A nanobody against hydroxyisourate hydrolase from Alicyclobacillus

A binder for this site on Alicyclobacillus hydroxyisourate hydrolase has to meet mixed chemistry. Leucines and aromatic rings lie among small hydroxyl side chains, exposed backbone and an arginine, spread over strands and loops. Covering the nonpolar parts releases water favorably, but burying a polar group without a partner has a cost. The binder here is a 118-residue nanobody. All structures and binding changes described are the predictions of a computational model, not experimental observations.

The target sequence is: MGDRDMMSGCITTHILDLAQGLPAGGIEVELWRLVPQREPYRVCKCRTGPDGRPPQPLSEGHAIETGEYEIVLHTKAYYAATGGLFSAETIFPVARVRFHINDPSQHYHIPVLITPSSFTAYRGS

The starting nanobody is: QVQLVEYGGGSVQAGGYLRLSCVASGSVSSIVFTGWYRQAPGKERELVASISFDGITFYADSVKGRFTISRDNAKNTVYLQMNSLKPEDTAVYYCAAITIYDLSKKYWGQGTQVTVSS

The two are predicted to dock like this:
Amino acid sequence: MGDRDMMSGCITTHILDLAQGLPAGGIEVELWRLVPQREPYRVCKCRTGPDGRPPQPLSEGHAIETGEYEIVLHTKAYYAATGGLFSAETIFPVARVRFHINDPSQHYHIPVLITPSSFTAYRGS
Amino acid sequence: QVQLVEYGGGSVQAGGYLRLSCVASGSVSSIVFTGWYRQAPGKERELVASISFDGITFYADSVKGRFTISRDNAKNTVYLQMNSLKPEDTAVYYCAAITIYDLSKKYWGQGTQVTVSS
Repeated sequence: MGDRDMMSGCITTHILDLAQGLPAGGIEVELWRLVPQREPYRVCKCRTGPDGRPPQPLSEGHAIETGEYEIVLHTKAYYAATGGLFSAETIFPVARVRFHINDPSQHYHIPVLITPSSFTAYRGS
Repeated sequence: QVQLVEYGGGSVQAGGYLRLSCVASGSVSSIVFTGWYRQAPGKERELVASISFDGITFYADSVKGRFTISRDNAKNTVYLQMNSLKPEDTAVYYCAAITIYDLSKKYWGQGTQVTVSS
């Protein structure tokens, strides 16, 4: 008996706005699935809450497959909405983070740090 | 497990300058964000300047052109050079850091008073 569901993986993210040192609340987030020789498809689309997190995992459970995924963040729209606190021109219409899942039963937490001119992603815990 | 200590506060006449230091200890290599904040009496704490782990800096419009944030990695210290000080800059100044391990948590220093007389 799995005290933790061994079939219960998930994909999560957390977005931090490094220009303001705040969670990036209200940023639009998409998760895409990329399968060789097939059209990519969107698994979900949501906005982060005030804490910079999607309200639910981007994907979970049986929906997760081995293979390539991409997180898409609407960074330009986010910074356009923050207005006059920091004056900076964004150069990325979106930020795209491509990653590979080897074991769908694991938790893949992919935080992303953003500024108007940069983004950094890593596997978190 | 980051500790921050601010230095360099004090009193100065309008038009003067001060340099604040924020010295970090503990898990300093995990810091991805250091920001200087200030809080005037009766007001909300506000971000004044920040520097990210990759050296990108940002400034509030109210201090742009007058304040400069910089970092000395050998000393684990982030500085705030404050020039052309105005009475409106009077506040307690705090430094804060965010680490890669918990993006929801800020570590704060104890604060240092800056007073600018007209």

Residues are numbered sequentially along each chain, not by an antibody scheme. In the starting model, the binder's CDR1 sets V32 against target L113 and F33 across target L18, Q20 and G21. CDR2 reaches from target L18 and A19 to F86, P116 and T120, while CDR3 covers target H14, L16, G21, L113 and Y122. Each round makes several swaps, always in the binder, and is compared with the baseline, the best design so far.

In round 1, predicted binding after F33→Q, I98→P and I100→V is much weaker. In the baseline, F33 and I98 both lie against target G21, and I100 rests on target Y122. The variant cannot be placed reliably, so its contacts are unknown. Glycine has no side chain and lets neighbors approach closely, and a polar amide and a rigid proline may cover it poorly. The starting design remains the baseline.

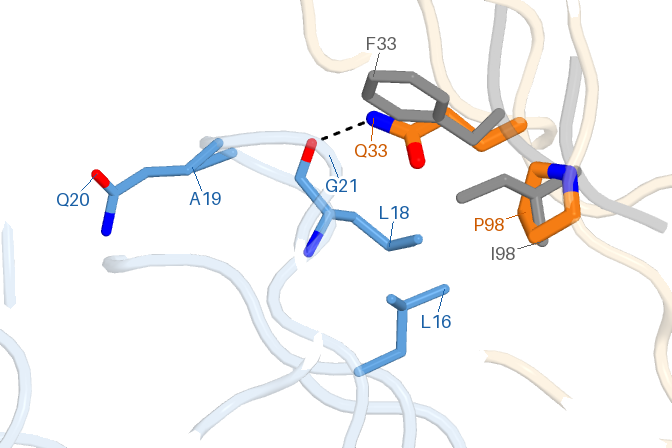
F33→Q and I98→P near target L16, L18, Q20 and G21, with old side chains in gray, new ones in orange and target residues in blue. These views use one predicted model apiece and draw its polar contacts as dashes; a bond that most other predictions lack is treated as absent in the text.

Once the swaps of round 2, F58→I, I100→T and L103→T, are adopted, the binder is predicted to hold the target more loosely. The F58 ring in CDR2 spans target A19, F86, T115 and P116, whereas isoleucine reaches only Q20 and F86. T100 preserves the contacts with target Y122, but T103 keeps target L16 while losing H14 and L113. Binder L47 also leaves target Q20, and binder F53 leaves target T120. A new hydrogen bond from binder D54 to target T115 apparently cannot repay the lost nonpolar coverage, and the swaps are dropped.

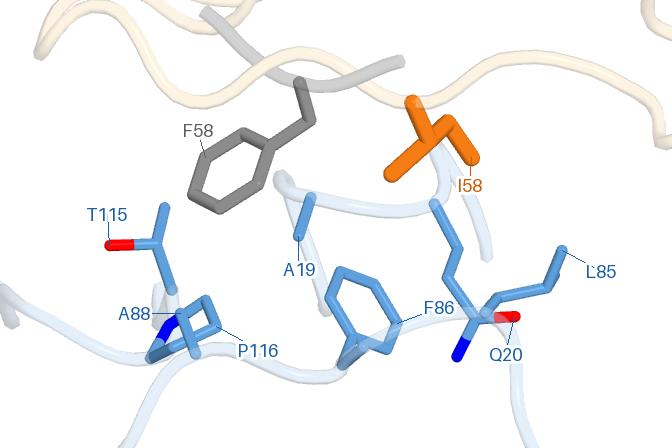
F58→I beside target A19, Q20, F86, T115 and P116.

With F33→Y and F58→I introduced in round 3, the computed affinity falls sharply. No dependable complex emerges, and the baseline stands. Because I58 still allowed a bound model in round 2, suspicion falls on Y33, whose hydroxyl may find no room or partner near target L18, Q20 and G21. The other swaps differ between the rounds, so this is only an inference.

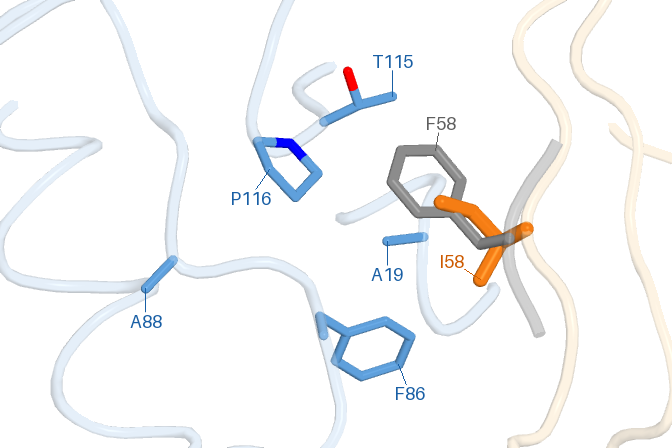
F58→I near target A19, F86, T115 and P116.

The round 4 variant, I98→E with L103→T, shows greatly reduced predicted binding. Its position on the target is uncertain, and it is discarded. Both CDR3 residues originally touch target L16. Glutamate would bring a charge against that leucine and target G21, probably an expensive place to shed water, while threonine shortens the neighboring contact.

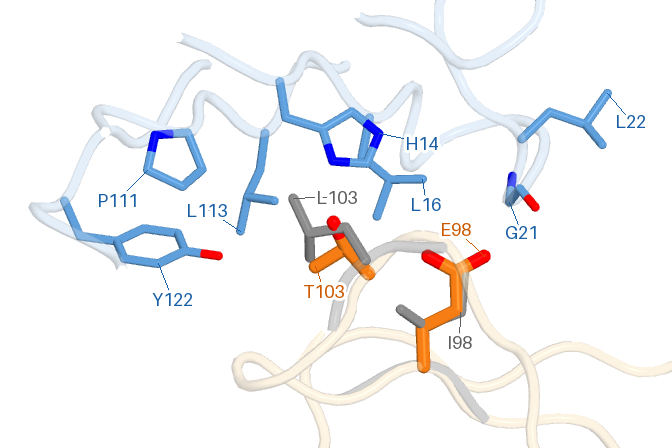
L103→T and I98→E laid onto the earlier design's pose, near target H14, L16, G21 and L113.

In round 5, modelled binding after S52→T, F53→Y and I56→N is stronger. T52 stays against target L18 and brings an extra methyl group. Y53 also keeps L18, gives up target L113, and hydrogen-bonds to target T120 where phenylalanine only touched it. N56, like the isoleucine before it, merely brushes target T115, S117 and S118, a polar edge that plausibly suits an amide. The credit cannot be divided, and all three CDR2 swaps enter the baseline.

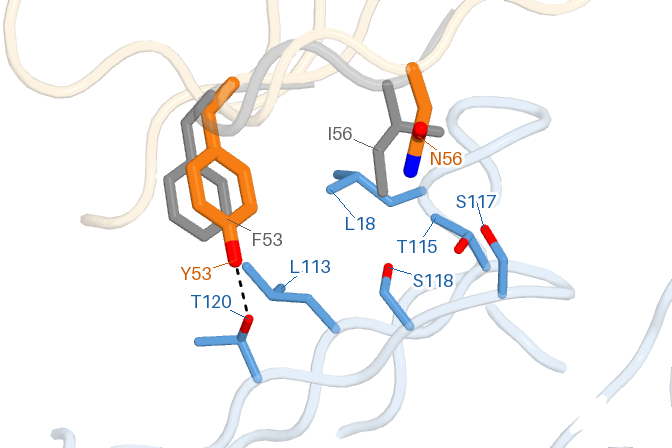
F53→Y and I56→N among target L18, T115, S117, S118 and T120.

Once Y53→F, N56→G and L103→I are adopted in round 6, the binder is expected to bind about as before. F53 trades the hydrogen bond to target T120 for simple contact, and G56 has no lasting contact with the target. I103 retains target L16 and L113 and adds H14, which leucine does not reach in the current baseline. These positions seem to allow some latitude, although gains and losses could be cancelling. The baseline is unchanged.

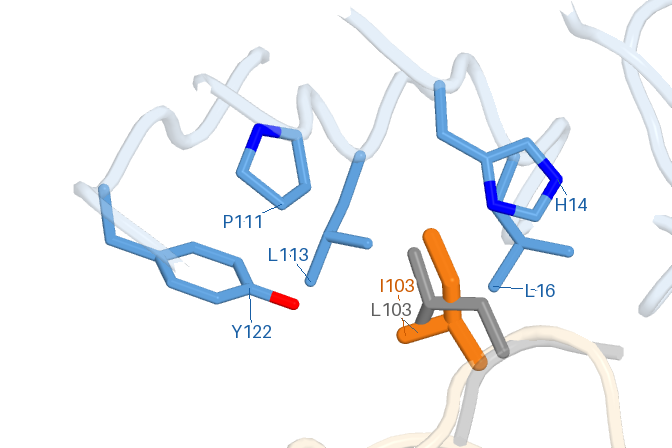
L103→I near target H14, L16 and L113.

With S50→F, I98→V and L103→S introduced in round 7, predicted affinity drops steeply. The model finds no convincing arrangement, and nothing is kept. Binder S50 in CDR2 hydrogen-bonds to the backbone of target A19, which a phenyl ring cannot do and might obstruct. The other two swaps remove hydrocarbon from around target L16.

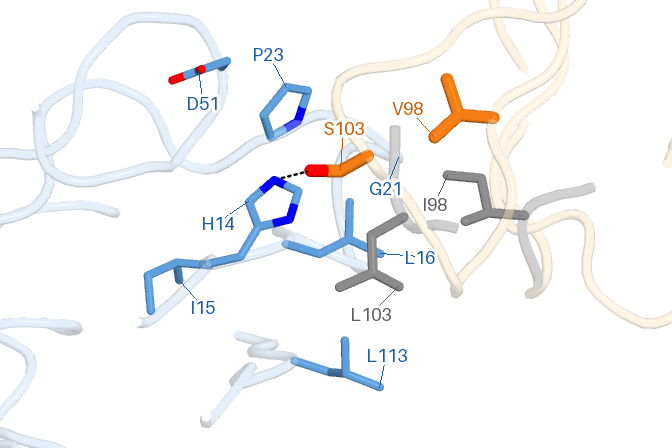
L103→S and I98→V near target H14, L16, G21 and L113.

The round 8 variant, V32→R with Y59→F, shows much poorer computed binding. In the baseline, V32 touches target L18 and L113, but arginine retains only L113. F59 loses the tyrosine's faint contact with target L85 and F86. A long, charged side chain beside leucines is the likelier problem, though it is not tested alone. Neither swap is retained.

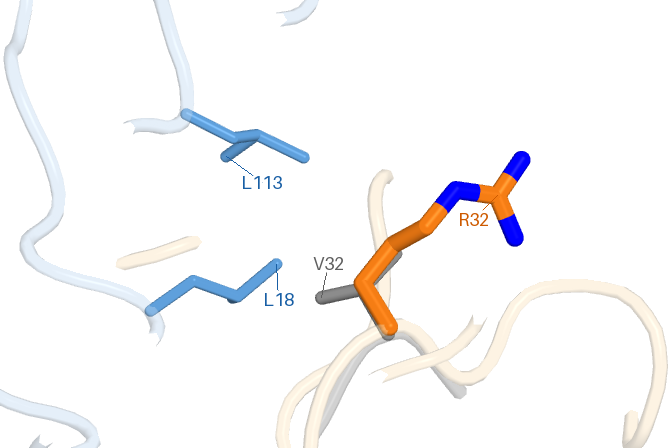
V32→R beside target L18 and L113.

In round 9, predicted binding after I98→L and I100→K is far weaker. L98 still meets target L16 and G21. K100 still lies against target Y122 but loses the backbone hydrogen bond to it, and binder V32 slips off target L18. These modest differences do not readily explain so large a loss, although altered branching or the new charge might disturb CDR3. The baseline stays.

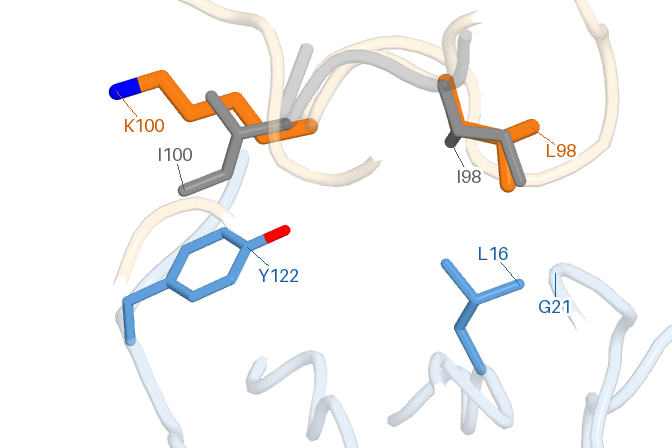
I98→L and I100→K near target L16, G21 and Y122.

Once round 10 brings in F33→S, S50→T and L103→R, the binder is modelled as binding much more loosely. S33 hydrogen-bonds to the backbone of target L18 but leaves target Q20 and G21. T50 keeps the bond to target A19 and adds contact there, and binder Y37 gains a bond to the backbone of target Q20. However, R103 exchanges target L113 for H14, binder V32 also loses L113, and binder I100 loses its bond to target Y122. New hydrogen bonds seem a poor substitute for nonpolar coverage, and the variant is set aside.

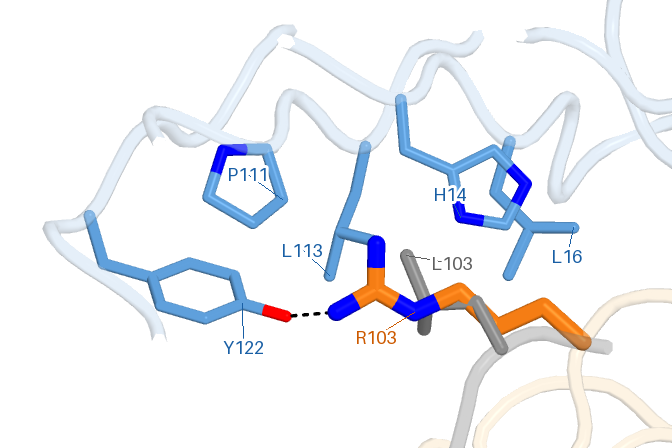
L103→R near target H14, L16 and L113.

With F33→I, F58→W and L103→G introduced in round 11, expected affinity falls a long way. No trustworthy complex is obtained, and the baseline holds. Isoleucine lacks the flat face that F33 presents to target Q20 and G21, tryptophan may crowd target F86 and P116, and glycine offers no side chain to target L16 and L113. Any of these could contribute.

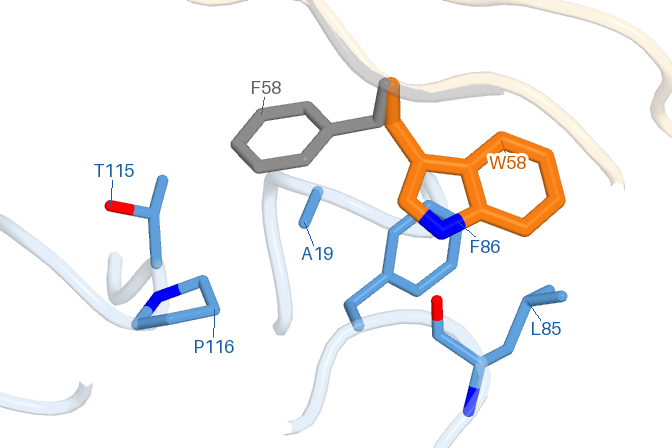
F58→W laid onto the earlier design's pose, near target A19, F86, T115 and P116.

The round 12 variant, combining F33→W, T52→Q and I100→W, shows greatly reduced modelled binding. It has no well-defined placement and is not kept. Every swap adds bulk, and binder positions 33 and 52 both border target L18. Crowding there is plausible, though the large ring introduced near target Y122 may also matter.

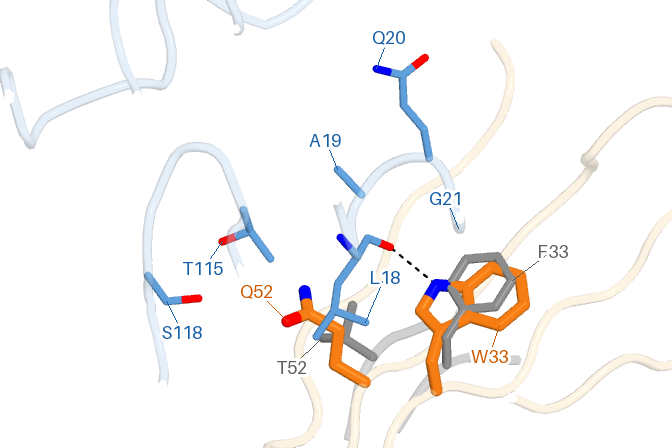
F33→W and T52→Q near target L18, A19, Q20 and G21.

In round 13, computed binding after V32→Y, T52→Q and F58→R is much weaker. The bound arrangement is unresolved, and the baseline remains. Two compact residues touching target L18 become larger ones, and a charged chain replaces the ring against target F86 and P116. A mismatch of both size and polarity is a reasonable reading.

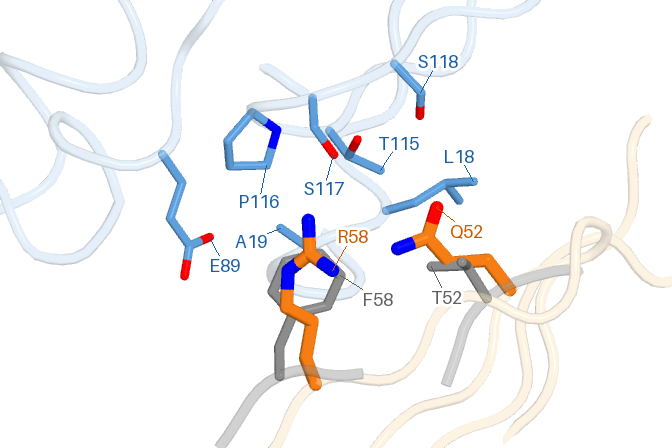
F58→R and T52→Q near target L18, A19, T115 and P116.

Once V32→I and S104→D are adopted in round 14, the binder is predicted to hold the target more tightly. I32 keeps target L18 and L113 while adding a little hydrocarbon. In CDR3, S104 only grazes target H14 and R53, whereas D104 forms a salt bridge with R53. Binder K106 gains contact with target G21, and binder I100 loses its backbone bond to target Y122, so that bond appears dispensable. Closer filling and charge pairing may both help, and the two swaps join the baseline.

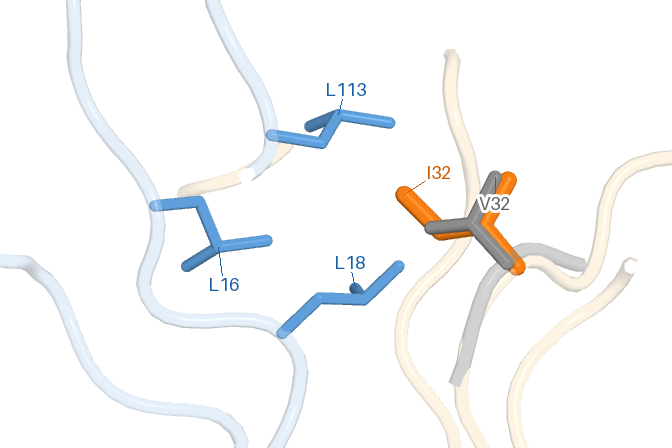
V32→I beside target L16, L18 and L113.

With T52→V, Y53→F and Y59→L introduced in round 15, predicted affinity rises. Valine resembles threonine in shape but replaces its hydroxyl with a methyl, which should suit the continuing contact with target L18. F53 touches target L18 and T120 without the tyrosine's hydrogen bond. L59 skims target L85 and no longer reaches F86, and binder K106 loses its added contact with target G21. As round 6 included Y53→F without a net gain, V52 is an appealing explanation, but no variant isolates it. All three swaps are kept.

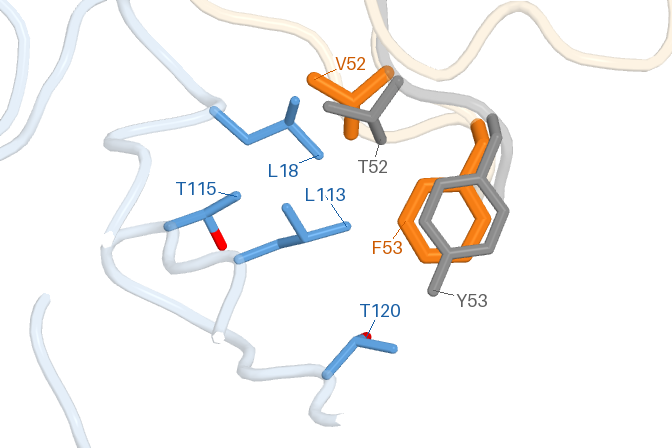
Y53→F and T52→V near target L18, L113, T115 and T120.

This design is the best overall, with predicted binding far stronger than at the start and a confidently modelled interface. It carries V32→I, S52→V, I56→N, Y59→L and S104→D, while position 53 has returned to phenylalanine. In its model, binder N56 hydrogen-bonds to target S117, and binder L103 lies against target H14 and L113.

Its sequence is: QVQLVEYGGGSVQAGGYLRLSCVASGSVSSIIFTGWYRQAPGKERELVASIVFDGNTFLADSVKGRFTISRDNAKNTVYLQMNSLKPEDTAVYYCAAITIYDLDKKYWGQGTQVTVSS

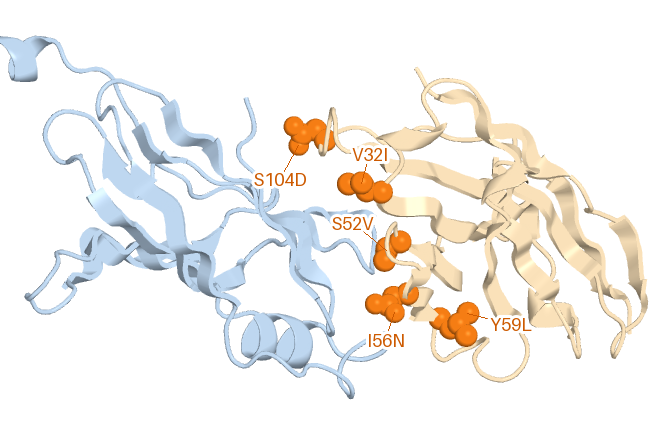
The whole final complex, with the target in pale blue, the binder in pale orange and side chains that differ from the start as orange spheres.

For this target, the predictions favor closely fitted nonpolar coverage of L16, L18, G21 and L113. On the binder, that means compact aliphatic residues at 32 and 52, phenylalanine at 33, isoleucine at 98, and leucine or isoleucine at 103. Binder position 53 accommodates either phenylalanine or tyrosine, F58 covers target F86 and P116, and I100 rests on target Y122. Polar groups are favored where they have partners: binder S50 and K106 with the backbone of target A19 and G21, N56 with target S117, and D104 with target R53. The predictions disfavor charges against the target's leucines, bulky additions at binder positions 32, 50 and 52, and shrinking 103. Every variant that replaces binder F33, F58, I98 or I100 fares worse, although always alongside other swaps, so these residues are best preserved as a group.